# A minibinder against FMN reductase, substitution by substitution

We start with a 75-residue minibinder that lays its first strand alongside a strand of its target, FMN reductase from Paracoccus, and rests its sheet against a neighbouring helix.

The target: MVVVASINGSPHKPSRTQHLLAELCAAMGESIALELRLIELSEVATDLFSAPQRCDISAKGESILRQAENAEILIVGTPVYRASYTGLLKQFFDLLDEDCMKGRIAVPVANGETPMHGLMLEHQMRPLFSSIGIVTTSTTLFATQHEISDEGALSRRLRDAAQMTALEAVQMYTMRSCMGLESFSPRSGARQDEGGRGVVSFTSKKPTSRVSP

The starting design: MPSPTIRILGAAAIDDVRVMLAEIDGELYVLVSDDDATLDAIAAAASRLADDVTPDRLERVGEVAGLTVYRRRPR

Predicted starting complex, target first:
């Protein structure tokens, strides 16, 4: 089971960004069992800005930072603001312990008004992550505003892209775990259901809750 | 460490409807990322992950971070 932090840098609730992150979480769960930590920065903004230094921020802010620092994969999403990520996201990352973040895997995610806003992922987010030693997926997920309906429905293109990006993140994690073992073997890396696509091999018995109503 | 834990035990997709089977505080839920999904579509996808999932037994109980949360109604 892999610990995944889904970090939403949008200052708004609800946000279009949340739907991209949710789709990535679901797509990733098709390949591997997850312990999911949902971090909505809009809900902790005052905690993150309560002090300029981490030692003086609220206990809630400290707890949120620790949840991210202990995650193995980070799915990091933001709207494009002024050709960049949000100030909330910047503050969050400025407070993270660099030594904790080295070697962690991140999936960059953004939404913006035009396709050219997608360049923010390459020019702003990747340098931000690399500055504290985070390794990013080669693929990213970018959505224009019209690709996400007001109800949060994603286009088929976005759903397919989320599946591809989620798969890359899982493969990066799995390969790093295997390389820490004595017998790394270059076998087929793709896991497929013989009869279909996206079918997950995990099953569990549905709980028949205890005798109470 | 009193954080609530969301454990994704599996996921399945049928016809662009993606669902996850999640354990939250020891109870099982179905999480759905598509707000437009019908109960029939959700039940069809969730049946790949768990037994006895039918549309009439799915109860929407909330939302978290863009994921709609369903539980199975007791009999």
């Amino acid at each position: 089971m892999v610990v995944v932090a889904s970090i939403n840098g949008s200052p708004h609730k609800p946000s279009r960004t949340q739907h991209l992150l949710a789709e990535l979480c679901a797509a990733m769960g098709e390949s591997i069992a997850l312990e999911l930590r949902l971090i909505e920065l809009s809900e902790v903004a005052t905690d993150l800005f309560s002090a300029p230094q981490r030692c003086d921020i609220s206990a809630k802010g400290e707890s949120i930072l620790r949840q991210a620092e202990n995650a193995e994969i980070l799915i990091v999403g933001t709207p494009v603001y002024r050709a960049s990520y949000t100030g909330l996201l910047k503050q969050f990352f400025d407070l993270l312990d660099e030594d904790c973040m080295k070697g962690r895997i991140a999936v960059p995610v953004a939404n913006g008004e035009t396709p050219m806003h997608g360049l923010m992922l390459e020019h702003q987010m990747r340098p931000l992550f690399s500055s504290i030693g985070i390794v990013t997926t080669s693929t990213t997920l970018f959505a224009t505003q019209h690709e996400i309906s007001d109800e949060g429905a994603l286009s088929r293109r976005l759903r397919d892209a989320a599946q591809m990006t989620a798969l890359e993140a899982v493969q990066m994690y799995t390969m790093r775990s295997c390389m820490g073992l004595e017998s790394f073997s270059p076998r087929s890396g793709a896991r497929q259901d013989e009869g279909g696509r996206g079918v997950v091999s995990f099953t569990s018995k549905k709980p028949t809750s205890r005798v109470s109503p | 460490m009193p954080s609530p834990t969301i454990r994704i035990l599996g996921a399945a997709a049928i016809d662009d409807v993606r669902v996850m089977l999640a354990e939250i505080d020891g109870e099982l839920y179905v999480l759905v990322s598509d707000d437009d999904a019908t109960l029939d579509a959700i039940a069809a996808a969730a049946s790949r992950l768990a037994d006895d999932v039918t549309p009439d037994r799915l109860e929407r109980v909330g939302e978290v971070a863009g994921l709609t949360v369903y539980r199975r109604r007791p009999r």

Every structure and binding effect here is a model's prediction, not an experimental finding.

The binder's Ile6 and Ile8 make backbone hydrogen bonds with target Leu36 and Leu34. Over the helix, binder Arg18 forms salt bridges with target Glu23 and Glu30. Each round alters the binder's running best, initially this design.

## Alanine in place of Ile6, serine in place of Gly10

Besides pairing with the target strand, Ile6 leans on target Leu38, while Gly10 grazes target Gly29. Predicted affinity with alanine and serine here: compromised. The variant cannot be placed reliably. Lost hydrophobic bulk or crowding by serine could be responsible, and we keep neither substitution.

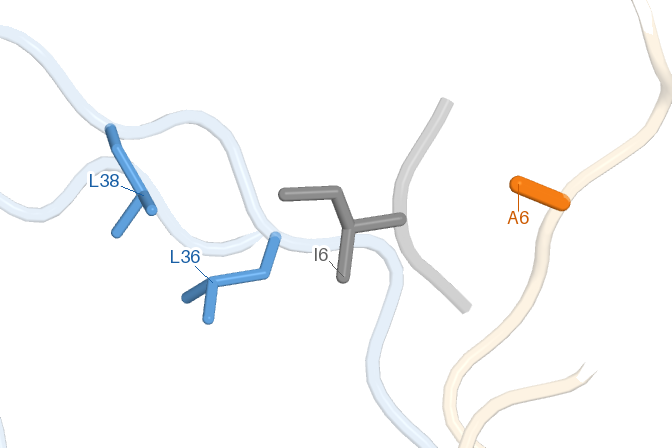
Alanine in place of Ile6, overlaid on the earlier pose near target Leu36 and Leu38, with the old side chain gray, the new one orange and target residues blue. Dashes in these pictures mark polar contacts in a single prediction; the description keeps to bonds found in a majority of the models.

## Methionine in place of Asp36

Asp36, in a loop, only brushes target Glu151 and Ala153. The methionine variant's affinity is estimated to be close to that of the running best. Methionine settles against target Glu151, but binder Ala11 loses its backbone hydrogen bond to target Gly29. Perhaps these cancel. Aspartate stays.

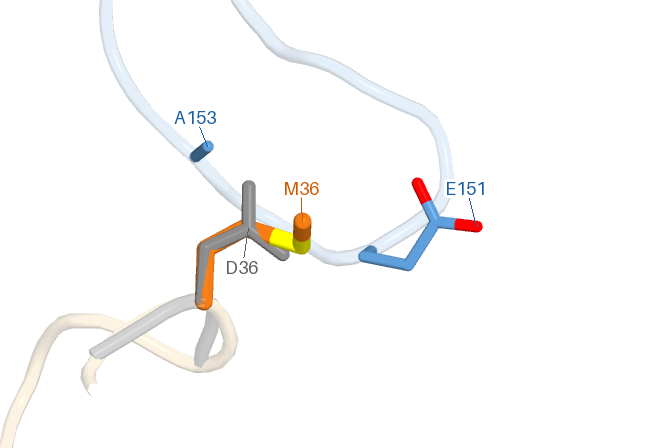
Methionine in place of Asp36, beside target Glu151 and Ala153.

## Glutamate in place of Ala11, methionine in place of Arg48

Ala11 lies against target Gly29 and Glu30, whereas Arg48, on the binder's helix, has no lasting target contact. Modelling the pair suggests poorer binding. No dependable pose emerges. The new glutamate might repel target Glu30, though we cannot separate the two substitutions. Both are dropped.

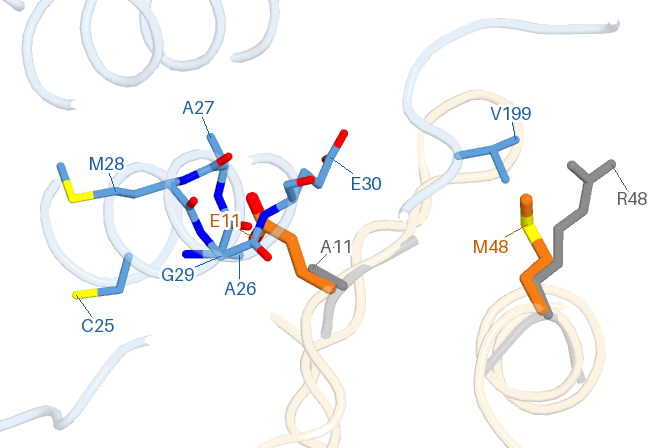
Glutamate in place of Ala11 and methionine in place of Arg48, overlaid on the earlier pose with target Cys25 through Glu30.

## Leucine in place of Met20

Met20 reaches from the second strand to target Ala26. The sequence containing leucine is predicted to bind more loosely. Its placement is uncertain, but branched leucine may fit against the helix less easily than flexible methionine, which we retain.

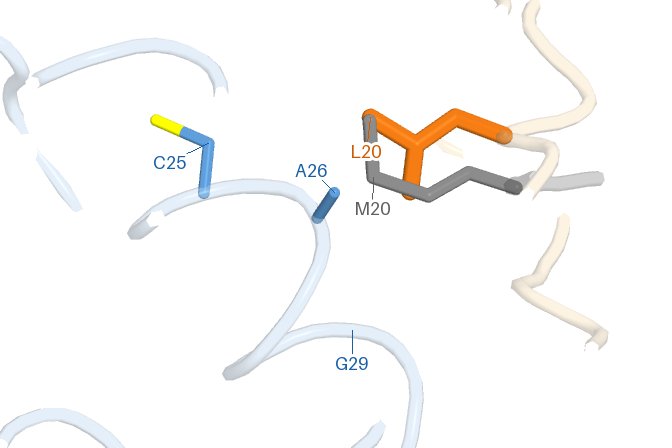
Leucine in place of Met20, near target Cys25, Ala26 and Gly29.

## Valine in place of Ser3, leucine in place of Ile6

Ser3, in the opening loop, hardly reaches target Gln67; Ile6 bonds to target Leu36 and touches Leu38. What happens to predicted binding with this pair is that it goes up sharply.

The pose shifts, and Val3 nestles among target Arg37, Leu38, Ile39, Ile64 and Gln67. Leu6 keeps the old contacts and adds packing against target Leu36. Binder Pro4 and Asp35 gain backbone hydrogen bonds to target Leu38 and Glu151, although binder Ser33 loses its bond to target Glu23. Burying more hydrophobic surface and extending the strand pairing probably help, but the credit belongs to the pair. Both enter the running best.

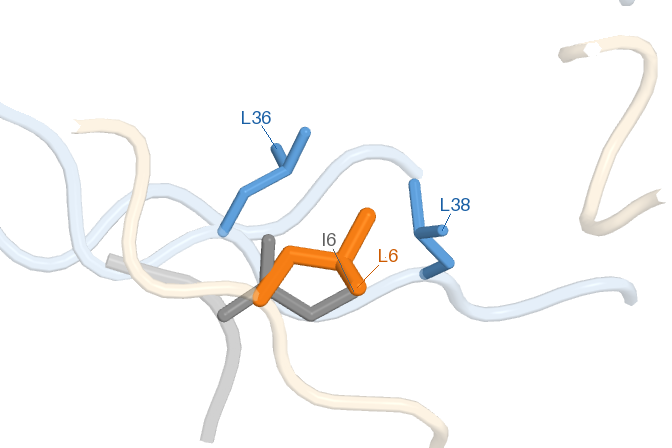
Leucine in place of Ile6, beside target Leu36 and Leu38.

## Leucine in place of Asp16, tyrosine in place of Leu21

Loop residue Asp16 forms a salt bridge with target Arg159; Leu21, on the second strand, has no regular target partner. With both substitutions included, the binder is expected to underperform the running best. In a shifted pose, Leu16 still touches target Arg159, with a backbone hydrogen bond replacing the salt bridge, while Tyr21 stays off the interface. Either the lost charge or tyrosine's effect on the fold could matter. We keep neither.

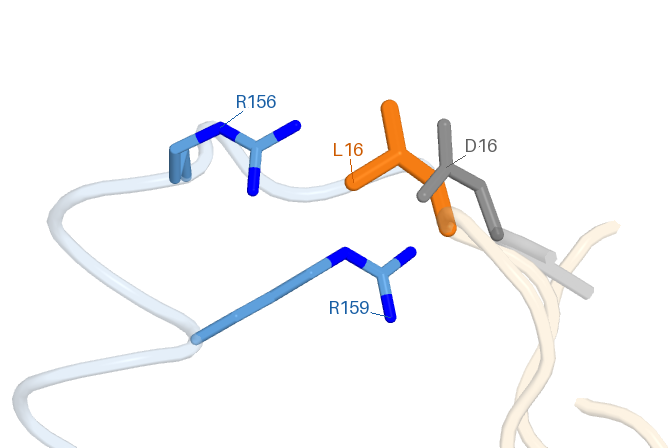
Leucine in place of Asp16, near target Arg156 and Arg159.

## Phenylalanine in place of Ile8

Back on the first strand, Ile8 rests its side chain against target Leu34 and Leu36. Predicted affinity with phenylalanine: severely compromised. The model finds no convincing arrangement. Plausibly the ring is too bulky for the space beside the paired strands, and isoleucine stays.

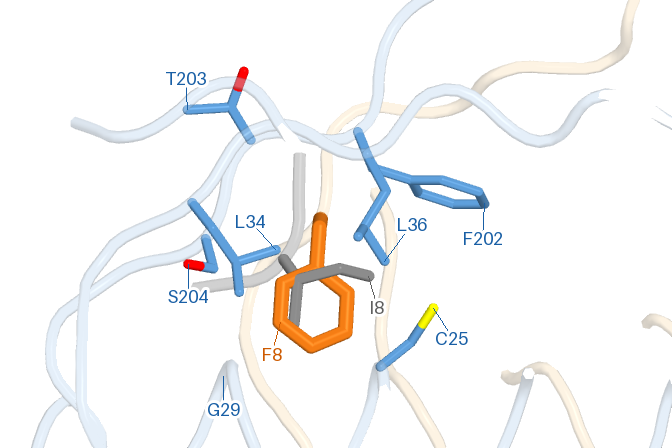
Phenylalanine in place of Ile8, with target residues including Cys25, Gly29, Leu34 and Leu36.

## Proline in place of Leu6

Leu6 pairs its backbone with target Leu36 and touches both that residue and target Leu38. The proline variant's affinity is estimated to be far lower than that of the running best. We have no trustworthy pose, but proline lacks the amide hydrogen used in strand pairing and probably distorts this edge. Leucine remains.

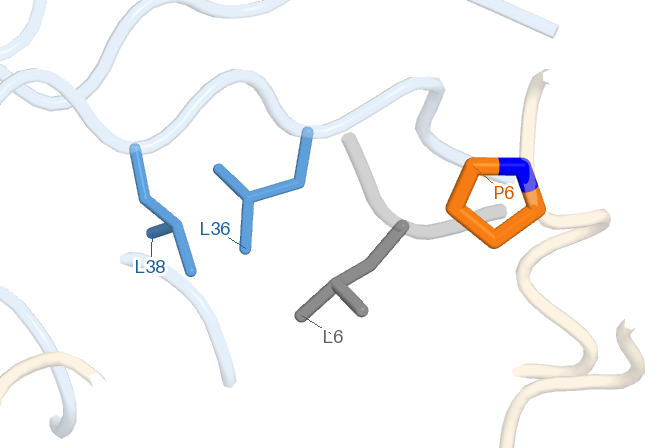
Proline in place of Leu6, overlaid on the earlier pose beside target Leu36 and Leu38.

## Tyrosine in place of Ile8

We return to Ile8 and its target partners, Leu34 and Leu36. Modelling tyrosine here suggests much poorer binding. Again the binder cannot be positioned with confidence. Both aromatic rings fare badly, which points to size and shape more than to the hydroxyl. We keep isoleucine.

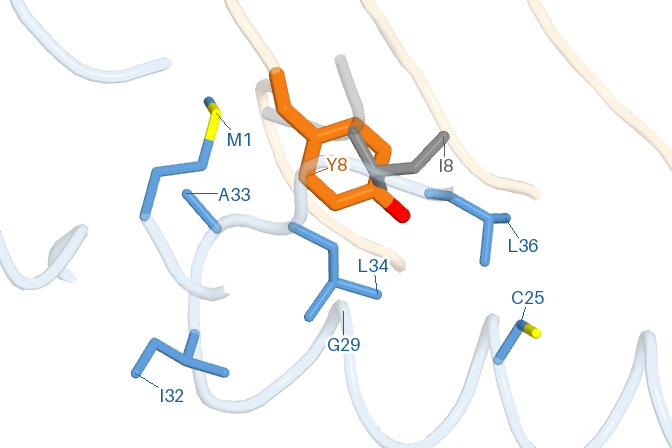
Tyrosine in place of Ile8, overlaid on the earlier pose near target Cys25, Gly29, Leu34 and Leu36.

## Aspartate in place of Leu49

Leu49 sits in the binder's helix without a consistent target contact. The sequence containing aspartate is predicted to bind more loosely. Asp49 also stays clear, while packing against target Leu36 passes from binder Leu6 to binder Met20. A charge here may unsettle the fold supporting the sheet. Leucine stays.

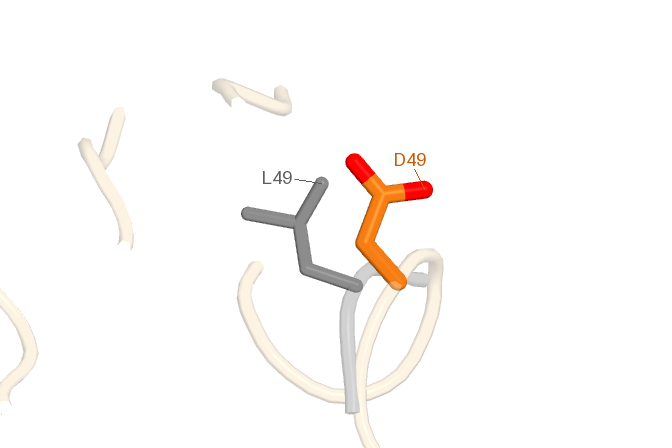
Aspartate in place of Leu49, with the old binder overlaid on the new pose and no target residue close enough to draw.

## Tyrosine in place of Met1, methionine in place of Leu28

Neither Met1, at the chain's tip, nor Leu28, in the third strand, holds a steady contact with the target. Computed binding with these substitutions goes down steeply. There is no reliable pose, and the contacts do not explain the result. Both are left behind.

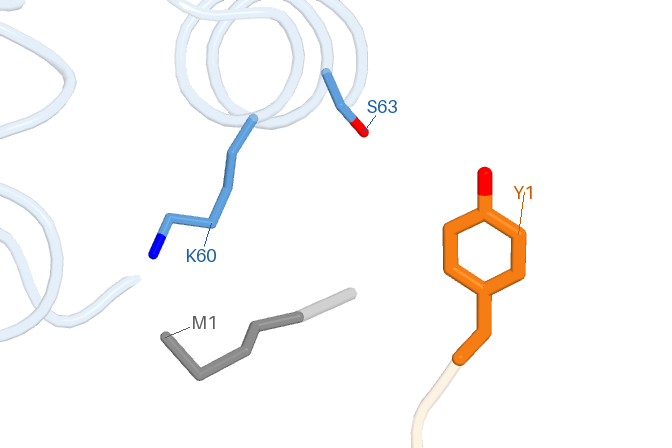
Tyrosine in place of Met1, overlaid on the earlier pose near target Lys60 and Ser63.

## Proline in place of Asp35

Asp35, in a loop, touches target Glu151 and shares a backbone hydrogen bond with it. With proline included, the binder is expected to outbind the running best.

Pro35 lies along target Glu151, Gly152 and Ala153, without that bond. As the pose shifts, binder Arg18 and Ser33 gain hydrogen bonds to target Gln163 and Glu23, while binder Ala11 loses its bond to target Gly29. Proline may stiffen the loop in a fitting shape, and removing a negative charge beside a glutamate could help. We carry it forward.

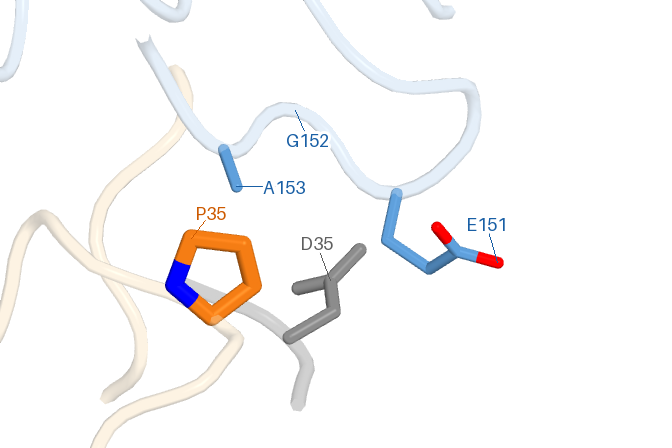
Proline in place of Asp35, beside target Glu151, Gly152 and Ala153.

## Methionine in place of Pro35

Now methionine replaces that proline lying along the target's Glu151 loop. Predicted affinity: reduced. Met35 only skims target His19 and Glu151, and binder Arg18 loses its bond to target Gln163. Since methionine is also uncharged, proline's shape seems to matter. Proline stays.

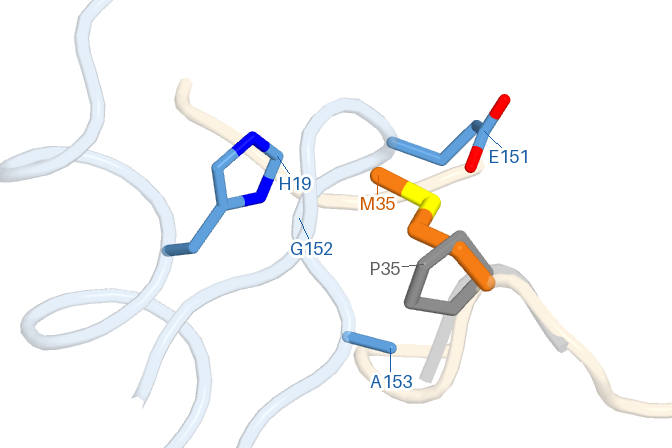
Methionine in place of Pro35, near target His19, Glu151, Gly152 and Ala153.

## Lysines in place of Arg7 and Arg18

On the first strand, Arg7 touches the target's Met1. On the second, Arg18 bridges target Glu23 and Glu30, covers Ala26 and Ala27, and bonds to Gln163. The double variant's affinity is estimated to be near that of the running best.

Lys7 merely brushes target Leu34 and Glu35. Lys18 retains the packing and the salt bridge to target Glu23, but not the other polar links. A long, positive side chain may be enough there. The arginines remain.

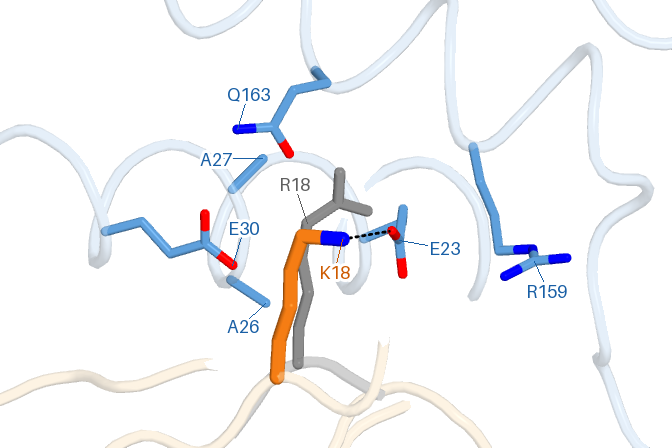
Lysine in place of Arg18, with target Glu23, Ala26, Ala27, Glu30, Arg159 and Gln163.

## Histidine in place of Val3, phenylalanine in place of Val64

Val3 occupies the patch around target Ile39 and Ile64, and both it and Val64, on the binder's fourth strand, touch target Leu38. Modelling this pair suggests far poorer binding. No clear pose results. Either ring could crowd this region, and we keep both valines.

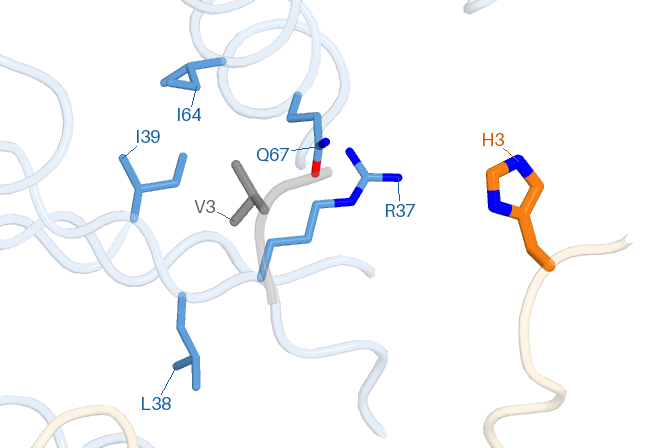
Histidine in place of Val3, overlaid on the earlier pose among target Arg37, Leu38, Ile39, Ile64 and Gln67.

## Serine in place of Met1

The binder's Met1 still has no settled partner on the target. The sequence containing serine is predicted to bind more tightly. The pose shifts, with Ser1 lightly touching target Gln67 and Gly196 through Val199. Such faint contacts do little to explain the gain. Serine joins the running best.

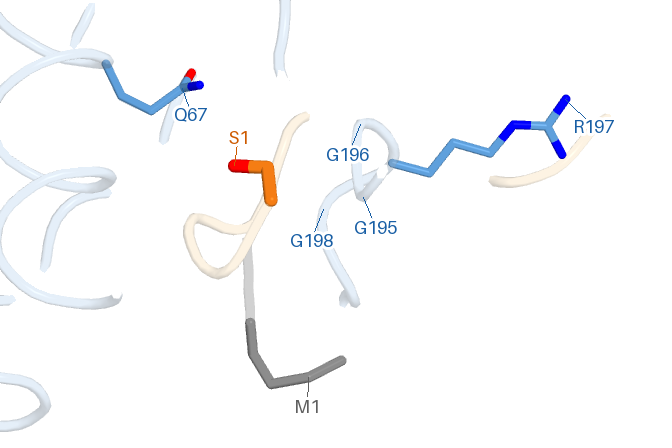
Serine in place of Met1, with the old binder overlaid on the new pose near target Gln67 and Gly195 through Gly198.

## Glycine in place of Asp16, proline in place of Ser33

Both positions lie in loops. Asp16 now forms salt bridges with target Arg156 and Arg159, while Ser33 touches target Ala22 and hydrogen-bonds to Glu23. What happens to predicted binding is that it goes up.

Gly16 scarcely reaches target Arg159, but Pro33 sits against target Ala22, Glu23 and Ala26. Broader packing may outweigh the lost polar bonds, or glycine may relax its loop; neither is tested alone. We keep both.

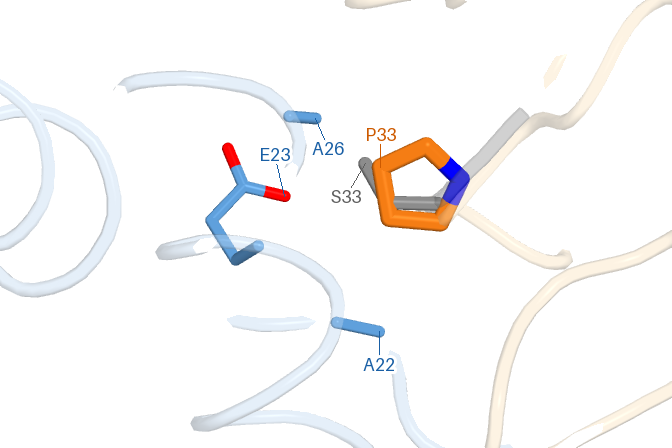
Proline in place of Ser33, beside target Ala22, Glu23 and Ala26.

## What this target wants from a binder

The overall best carries Ser1, Val3, Leu6, Gly16, Pro33 and Pro35. It is predicted to bind far better than the start, through a confidently modelled interface.

Its sequence: SPVPTLRILGAAAIDGVRVMLAEIDGELYVLVPDPDATLDAIAAAASRLADDVTPDRLERVGEVAGLTVYRRRPR

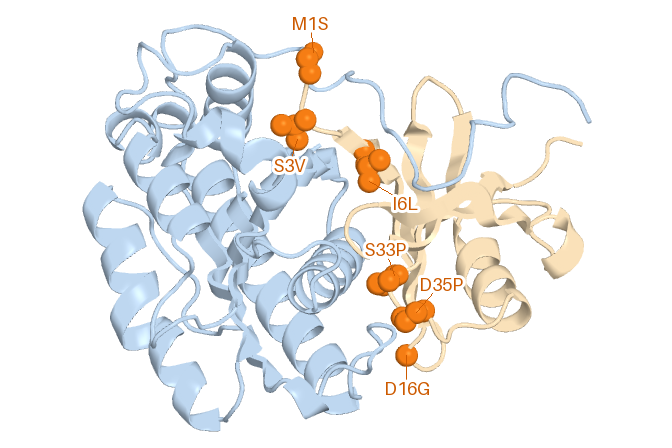
The whole final complex, with the target pale blue, the binder pale orange and side chains that differ from the start as orange spheres.

Along the target strand from Leu34 to Leu38, the predictions favor backbone pairing through binder positions 4, 6 and 8, supported by aliphatic side chains: valine at 3 and 64, leucine at 6 and isoleucine at 8. Against the target helix, they favor methionine at binder position 20 and a long, positive residue at 18, facing target Glu23 and Glu30. In the binder's loops, they favor serine at 1, proline at 35, and proline at 33 together with glycine at 16, a combination that needs no salt bridge from that position.

They disfavor proline in the pairing strand at binder position 6, aromatic rings at 8 and aspartate at 49, even though that position lies off the interface. With less certainty, because these came in pairs, they also warn against shrinking position 6, placing an acid at 11, or adding rings at 3 and 64.